Mutating a nanobody against a MIP18 family-like protein

The target is a MIP18 family-like domain-containing protein from Myxococcota, possibly one domain of it: MSDQPLPLKELDEVLEDLVTLLKNPDVGAELTARGVNVSLAIVGAEGLAAYVHGDKERAADDLLTVGEEIKSRLAQSGSEEKPS

The starting binder, a nanobody numbered sequentially along its chain like the target, is: QVQLVETGGGLVQPGGSLRLSCAASGFTFGLYRMGWARQVPGKGLEWVSYINPLGSTRYQDSVKGRFTISRDNAKSTVYLQMNSLKPEDTAVYYCATELFDESIGRMQYSWGQGTQVTVSS

Predicted complex (target, then binder):
């Protein structure tokens, strides 16, 4: 259908497809079984898509949220490592 | 079947408060960014607030400090607490999210029927 090489618009579509895939219940269940935090992945992908779309405020909001959540989970690793 | 049902609107005096609720069904609520938009008479639809799956919130400048969005994933419900209401907050308020529309293969906004908020003496 498209006569053009892969433009930035197609990158936006790929990122939208990634977000859609991450929200698929079967995919989400498989990722969760592999230890992937699906909500983190979704917000990270949404933030990247926002950045590519030029929505820098939304991108910053999403990506900072992901970074803060990852740091918070690392700070909790001591309690998660305690076996009892 | 996807449903978004807004409740809690009504008539309130300036300075008053209302709490809007949006009950959602038909999708995995906790994975979705949820938001509120409003249709102000004589103007287009404008966003008000959103909350992402990790609980981070954002607000339109005109409502910051007065409105609070929150979610309860266990109840598949998003809320908008509206304090210090002003006449310019008069609008139909819609709960919204982006859902995959299989008929066109793309994400599209879904929203409910809306709930009227009227701030008037």
């Amino acid at each position: 259908m498209s006569d053009q090489p892969l433009p930035l618009k197609e990158l936006d579509e790929v990122l939208e497809d990634l977000v859609t895939l991450l929200k698929n219940p079967d995919v989400g269940a498989e990722l969760t079984a592999r230890g992937v935090n699906v909500s983190l992945a979704i917000v990270g992908a949404e933030g990247l898509a926002a950045y590519v779309h030029g929505d820098k405020e939304r991108a910053a909001d999403d990506l900072l949220t992901v970074g803060e959540e990852i740091k918070s989970r690392l700070a909790q690793s001591g309690s998660e490592e305690k076996p009892s | 079947q996807v449903q978004l049902v807004e409740t809690g609107g009504g008539l309130v005096q300036p300075g008053g408060s209302l709490r809007l609720s949006c009950a959602a069904s038909g999708f995995t609520f906790g994975l979705y960014r949820m938001g509120w938009a409003r249709q102000v008479p004589g103007k287009g639809l404008e966003w008000v607030s959103y909350i992402n799956p990790l609980g981070s919130t954002r607000y339109q400048d005109s409502v910051k400090g007065r409105f609070t969005i929150s979610r309860d994933n266990a109840k598949s419900t998003v809320y908008l607490q509206m304090n210090s209401l002003k006449p310019e907050d008069t609008a139909v308020y819609y709960c919204a999210t982006e859902l995959f529309d299989e008929s066109i293969g793309r994400m599209q906004y879904s929203w409910g029927q809306g709930t009227q908020v009227t701030v008037s003496s």

All structures and binding effects here are computed rather than measured.

Step 1 mutates the binder's Asn52 to Phe and Ser56 to Trp, both in CDR2. The binder's predicted hold on the target is far weaker, with no reliable placement. Asn52 originally rests against target Val43, and Ser56 hydrogen-bonds to target Thr65. Two large rings probably crowd a space suited to small side chains. The starting design remains the reference, the best design so far, on which each step builds.

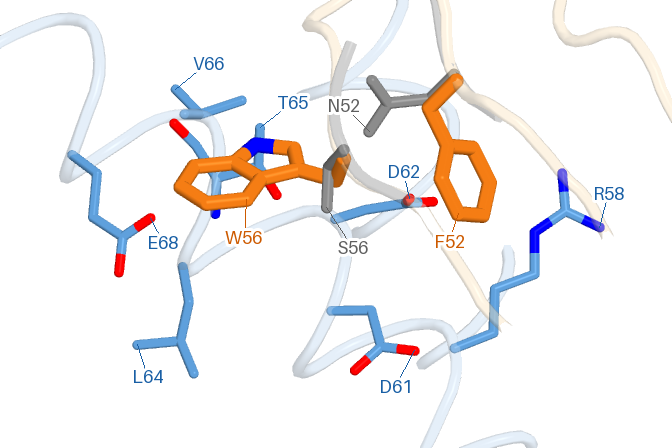
Asn52 to Phe and Ser56 to Trp, laid onto the earlier pose near target Asp62 and Thr65, with old side chains gray, new ones orange and target residues blue. The close-ups each come from a single predicted structure, whose polar contacts are dashed; the text goes by what most predictions agree on, which may be fewer bonds.

Step 2 mutates Leu31 to Tyr in CDR1 and Gly105 to Tyr in CDR3. Computationally, this binder compares favorably with the reference and replaces it. Tyr31 keeps leucine's contacts with target Val38 and Ile42 and extends to Lys23 and Gly28. Tyr105 reaches target Glu13 and hydrogen-bonds to Asp17, where glycine had no lasting contact. Either ring could help by covering more surface.

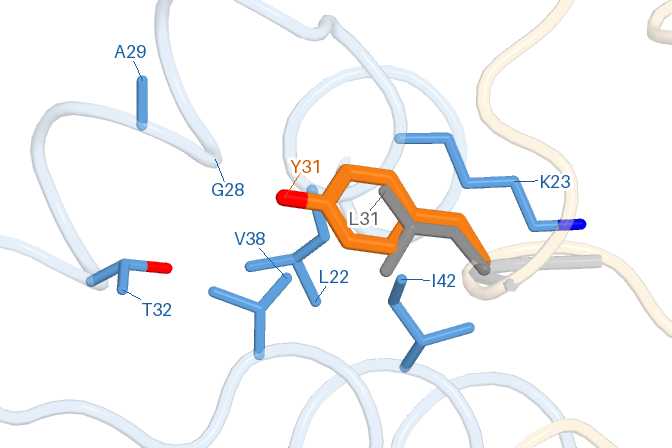
Leu31 to Tyr, with target Lys23, Gly28, Val38 and Ile42.

Step 3 mutates Tyr31 to Asp, Tyr32 to His, Pro53 to Arg and Ser56 to Leu. The predicted interaction is greatly weakened, and no dependable pose emerges. In the reference, Tyr31 covers target Val38 and Ile42, Tyr32 meets target Lys23, Pro53 sits against target Ser39 and Val43, and Ser56 bonds to target Thr65. Putting charges against the nonpolar residues is plausibly costly, though no mutation is tested alone.

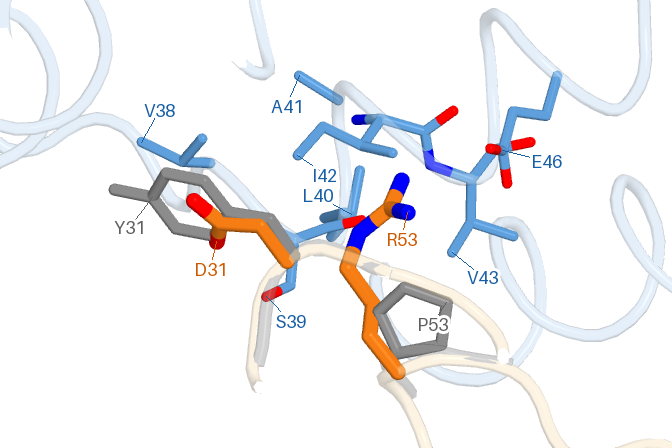
Pro53 to Arg and Tyr31 to Asp, laid onto the earlier pose near target Val38, Ile42 and Val43.

Step 4 mutates Gly30 to Arg, Tyr31 to Leu and Tyr105 to Phe. The modelled hold is far weaker, and the binder's position is uncertain. Phe105 lacks the hydroxyl available for bonding to target Asp17, and Leu31 gives up tyrosine's reach. Since the starting design docks with Leu31 and no ring at 105, suspicion falls on the bulky arginine, replacing a glycine that just grazes target Ser39.

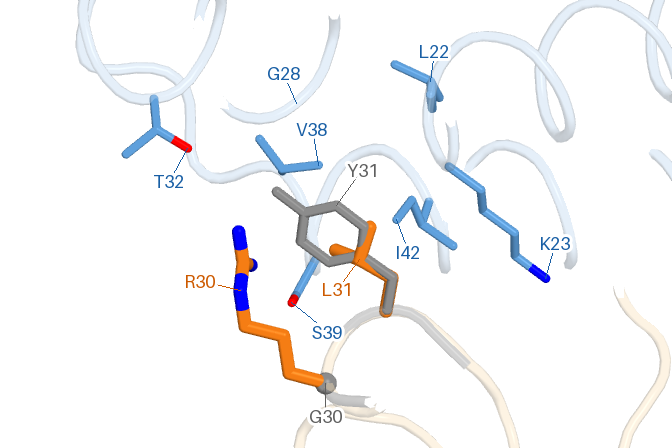
Tyr31 to Leu and Gly30 to Arg, laid onto the earlier pose near target Val38, Ser39 and Ile42.

Step 5 mutates Tyr50 to Glu in CDR2. Computationally, this binder compares favorably with the reference and takes its place. Tyrosine only brushes target Arg58 and Asp61, whereas glutamate forms a salt bridge with that arginine. The binder's own Arg58 also moves against target Arg58, so the new acid may offset the crowded positive charge. The gain comes despite Tyr105 losing contact with target Asp17.

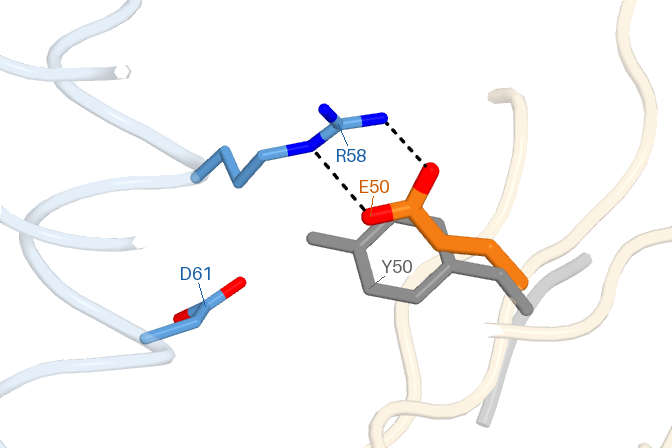
Tyr50 to Glu, with target Arg58 and Asp61.

Step 6 mutates Tyr31 to Arg and Tyr32 to Phe. The predicted interaction is weakened, so the reference stands. Phe32 still lies against target Lys23. Arg31 keeps target Gly28, Val38 and Ile42 but loses Lys23. A positive side chain probably suits this nonpolar patch beside a lysine less well, although the missing hydroxyl at 32 could also matter.

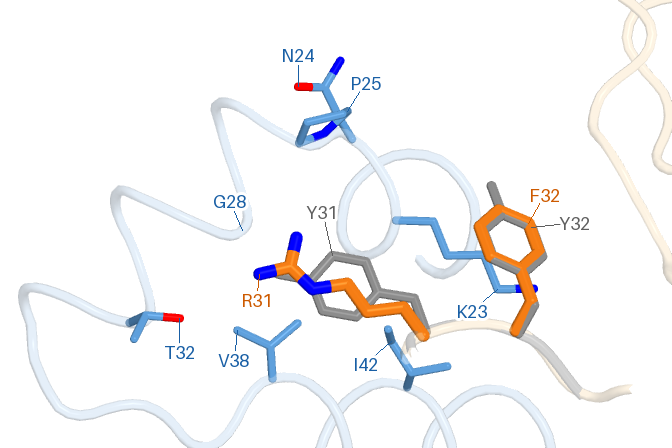
Tyr31 to Arg and Tyr32 to Phe, with target Lys23, Val38 and Ile42.

Step 7 mutates Phe100 to Val in CDR3. The predicted hold is essentially unchanged, and the mutation is not kept. Both side chains rest on target Thr20, suggesting that a small nonpolar group supplies what this contact needs.

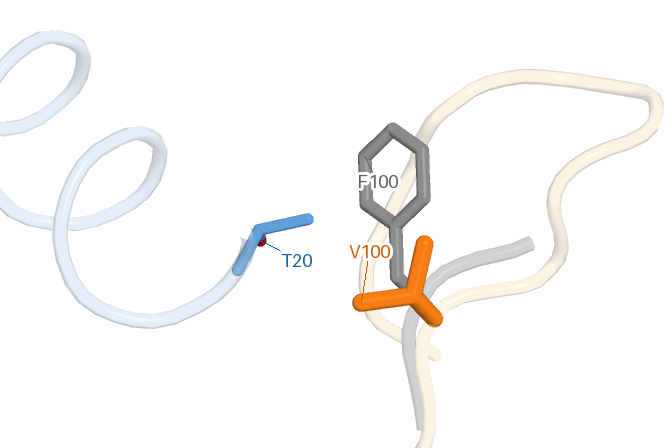
Phe100 to Val, with target Thr20.

Step 8 mutates Arg33 to Ala in CDR1. Computationally, this binder compares very unfavorably with the reference. Arginine forms salt bridges with target Glu46 and Asp62 and lies against target Arg58, while alanine makes no lasting contact. As this mutation comes alone, the loss traces to position 33, where pairing with the acids apparently outweighs repulsion from the neighboring arginine.

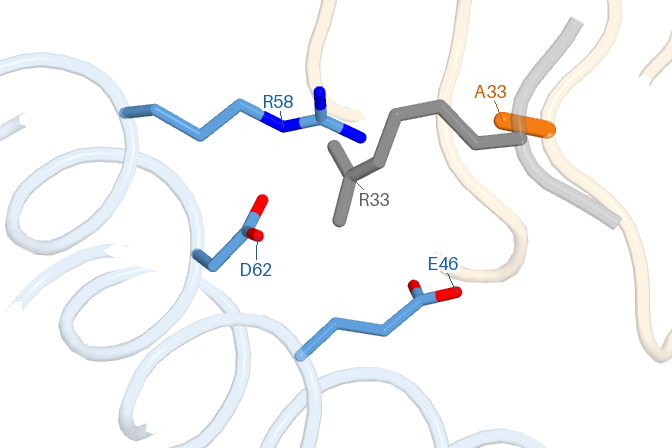
Arg33 to Ala, with target Glu46, Arg58 and Asp62.

Step 9 mutates Glu50 to Tyr, Arg106 to Glu and Met107 to Gly. The modelled interaction is greatly weakened, and the binder shifts on the target. Position 106 has no lasting contact either way, and Met107 only skims target Glu16 and Thr20. The clearest loss is Glu50's salt bridge to target Arg58, though the CDR3 changes may contribute.

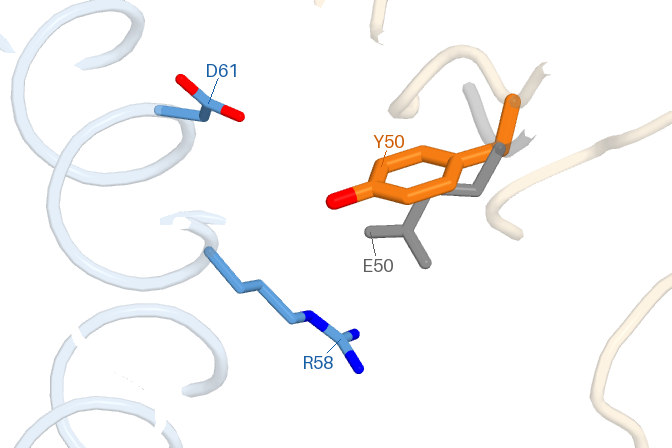
Glu50 to Tyr, with target Arg58 and Asp61.

Step 10 mutates Gly30 to Ser, Thr57 to Ala and Glu102 to Gln. The predicted hold is stronger, and this variant becomes the reference. Ser30 makes a backbone hydrogen bond to target Ser39, while positions 57 and 102 still have little or no contact. Target Asp61 trades its salt bridge with binder Arg58 for a hydrogen bond with binder Ser56. The new hydrogen bonds may help, as may removing a negative charge near an acidic target, but the credit cannot be divided.

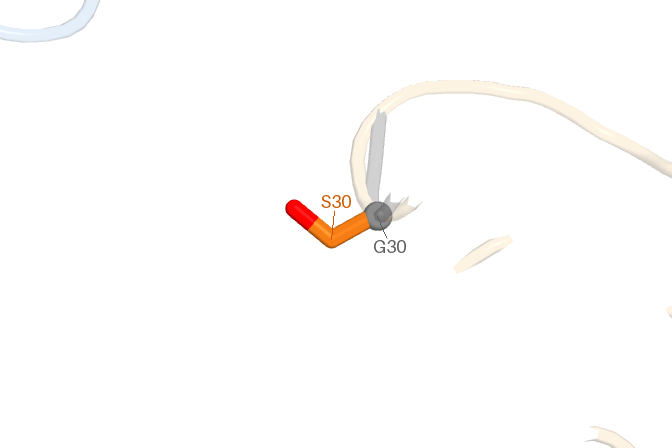
Gly30 to Ser, with no target residue close enough to be drawn.

Step 11 mutates Leu54 to Phe in CDR2 and Arg106 to Lys. Computationally, this binder compares unfavorably with the reference. Leu54 nestles among Ser39, Leu40, Val43, Thr65 and Val66 on the target's helices. Phenylalanine exchanges Val66 for Glu69, and binder Ser56 loses its hydrogen bond to target Thr65. Position 106 hardly touches the target in either form, so a poorer fit of the ring is the likelier cause.

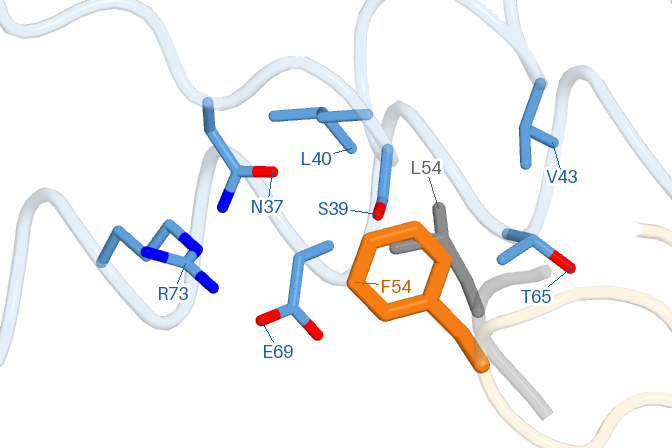
Leu54 to Phe, with target Leu40, Val43, Thr65 and Glu69.

Step 12 mutates Gly55 to Ser, Phe100 to Val and Ser103 to Glu. The predicted interaction is preserved at about the same level, and the reference stays. Positions 55 and 103 make no lasting contact before or after. Val100 adds target Lys23 to its Thr20 contact, while binder Leu54 loses target Val66, perhaps an even trade.

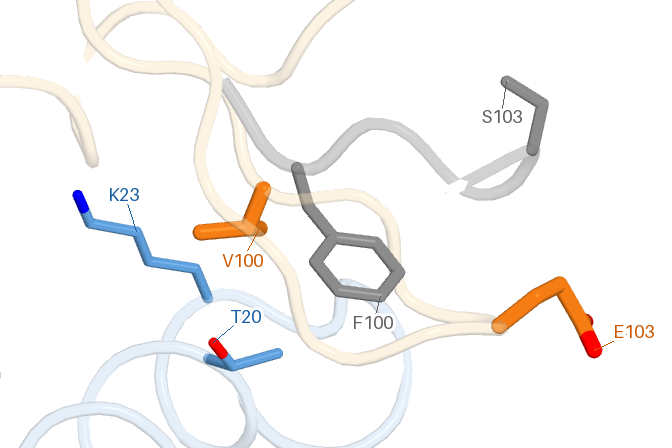
Phe100 to Val and Ser103 to Glu, with target Thr20 and Lys23.

Step 13 mutates Thr28 to Leu in CDR1 and Asn52 to Tyr. The modelled hold is far weaker, with no trustworthy pose. Thr28 only grazes target Pro25, but Asn52 by now both touches target Val43 and hydrogen-bonds to Asp62. Together with step 1, this suggests that a ring fits badly at 52, although each case includes another mutation.

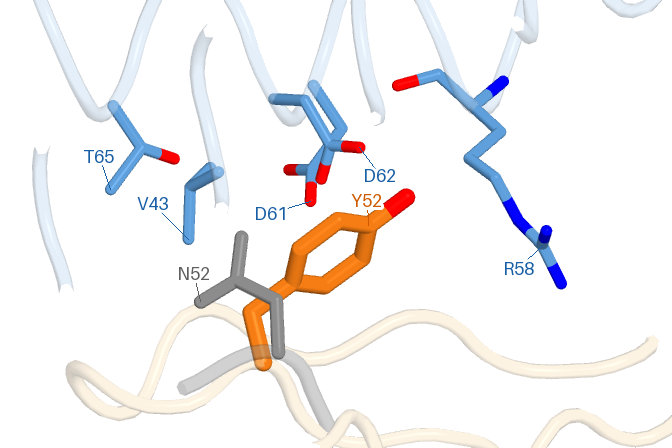
Asn52 to Tyr, laid onto the earlier pose near target Val43, Asp62 and Thr65.

Step 14 mutates Ser103 to Glu alone. Computationally, this binder is comparable to the reference and is not kept. Neither side chain engages the target steadily, which likely explains the indifference. Binder Arg58 loses a salt bridge to target Glu57 without evident cost.

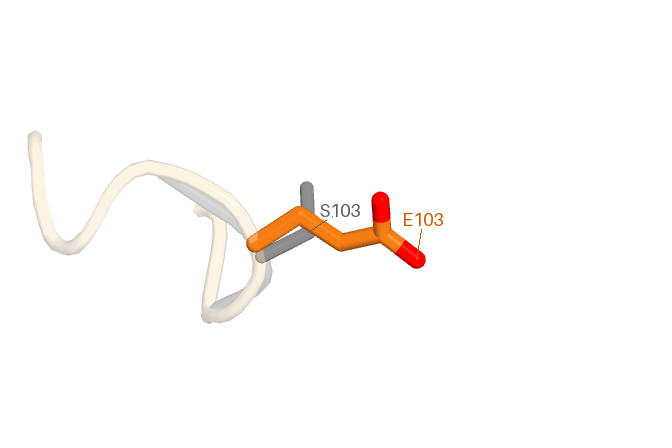
Ser103 to Glu, with no target residue near enough to be drawn.

Step 15 mutates Asn52 to Gly and Ser56 to Glu. The predicted interaction is greatly weakened. Glycine gives up the contacts with target Val43 and Asp62. Glu56 touches target Val43 and Thr65, but loses serine's hydrogen bonds to Asp61 and Thr65 and brings its negative charge close to Asp62. Lost bonds and repulsion probably both contribute.

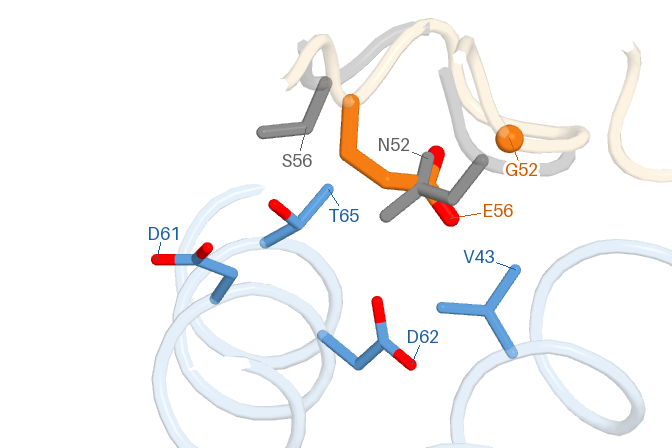
Ser56 to Glu and Asn52 to Gly, with target Val43, Asp61, Asp62 and Thr65.

Step 16 mutates Ser30 to Asn, Glu50 to Tyr and the binder's Arg58 to Gln. The predicted hold is far weaker. Asn30 retains the backbone hydrogen bond to target Ser39, and Gln58 hydrogen-bonds to target Asp61. However, the salt bridges from position 50 to target Arg58 and from position 58 to target Glu57 both vanish. Step 14 tolerates losing the latter, which points toward position 50.

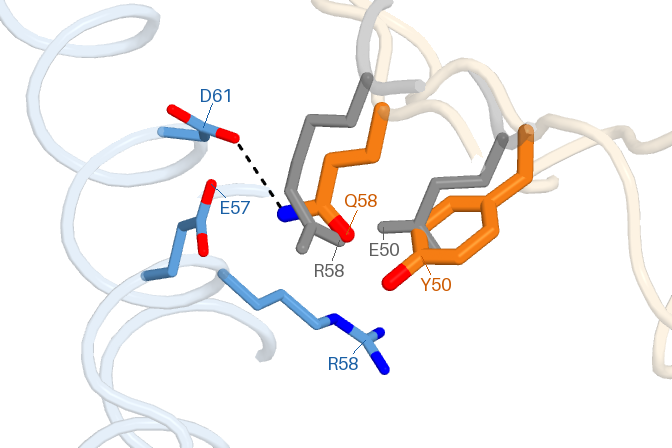
Arg58 to Gln and Glu50 to Tyr, with target Glu57, Arg58 and Asp61.

Step 17 mutates Arg33 to Ser, Ser56 to Ala and Met107 to Gly. Computationally, this binder compares very unfavorably with the reference. Ser33 scarcely reaches target Glu46 and cannot replace the salt bridges. Ala56 still touches target Thr65 but has no hydroxyl for bonding, and Gly107 leaves target Glu16. Judging from step 8, losing the arginine could be enough to explain the result.

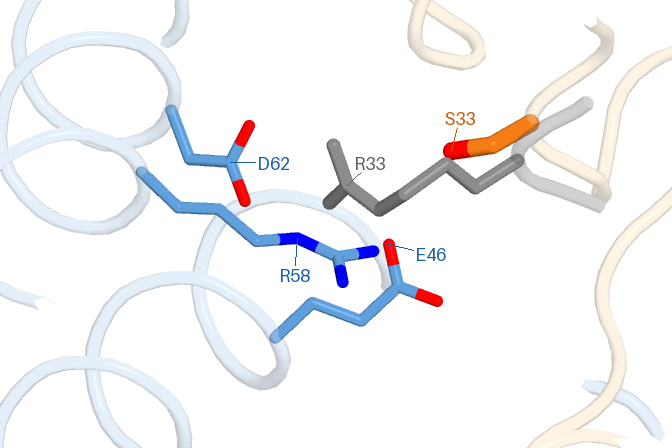
Arg33 to Ser, with target Glu46, Arg58 and Asp62.

Step 18 mutates Glu50 to Tyr alone. The modelled interaction is greatly weakened. The salt bridge to target Arg58 gives way to a glancing contact, and target Asp61 switches from binder Ser56 back to binder Arg58. This mirrors step 5 and suggests that the same reversal accounts for much of the loss in steps 9 and 16.

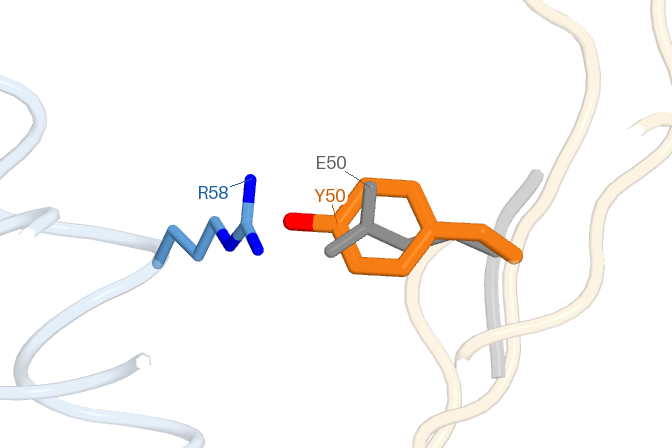
Glu50 to Tyr, with target Arg58.

Step 19 mutates Phe100 to Val, Ile104 to Thr, Met107 to Gly and Tyr109 to Met, all in CDR3. The predicted hold is stronger, making this the new reference. Val100 meets target Thr20 and Lys23, while the other mutated residues have no lasting contact. Binder Gln102, carried from step 10, now hydrogen-bonds to target Asn24 and the backbone of Thr20. Val100 alone is neutral in step 7, so the combination may let the loop settle differently. Gly107, also present in steps 9 and 17, is evidently tolerable here.

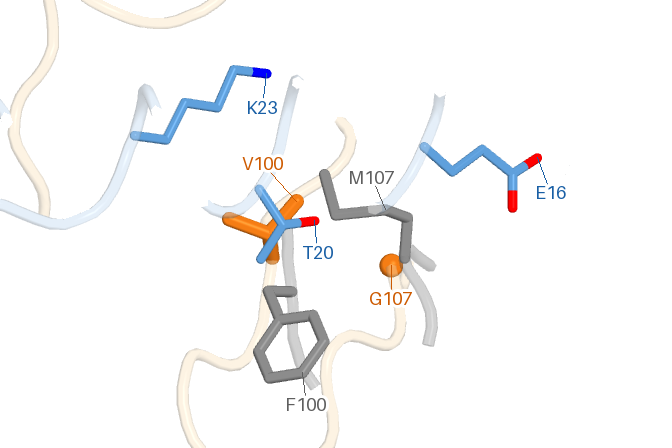
Phe100 to Val and Met107 to Gly, with target Glu16, Thr20 and Lys23.

This design is the best overall. It carries the mutations of steps 2, 5, 10 and 19, has a confidently modelled interface, and is predicted to bind far better than the start. Its sequence is: QVQLVETGGGLVQPGGSLRLSCAASGFTFSYYRMGWARQVPGKGLEWVSEINPLGSARYQDSVKGRFTISRDNAKSTVYLQMNSLKPEDTAVYYCATELVDQSTYRGQMSWGQGTQVTVSS

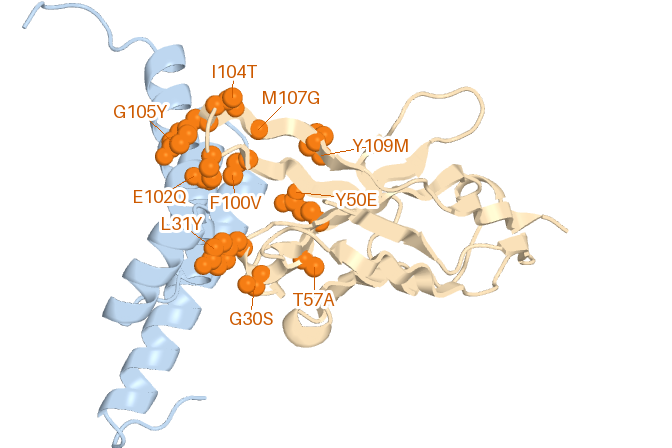
The final complex, with the target pale blue, the binder pale orange and side chains that differ from the start as orange spheres.

Against this target, the predictions most clearly favor complementary charges: a long positive side chain at binder position 33 for target Glu46 and Asp62, and an acid at 50 for target Arg58. Single mutations support both.

The remaining preferences rest on combined mutations. The predictions favor binder Tyr31 over target Val38 and Ile42, Tyr32 beside target Lys23, and Pro53 and Leu54 around target Val43. They favor small polar residues for hydrogen bonding, with Ser30 at target Ser39, Asn52 at target Asp62, and Ser56 at target Asp61 and Thr65. In CDR3, valine suffices at 100, Gln102 bonds to target Thr20 and Asn24, and Tyr105 lies against target Asp17 and Thr20.

The predictions disfavor short side chains at binder position 33 and tyrosine at 50. Less certainly, they argue against charges at 31 or 53, arginine at 30, rings at 52, 54 or 56, and an acid at 56 beside target Asp62.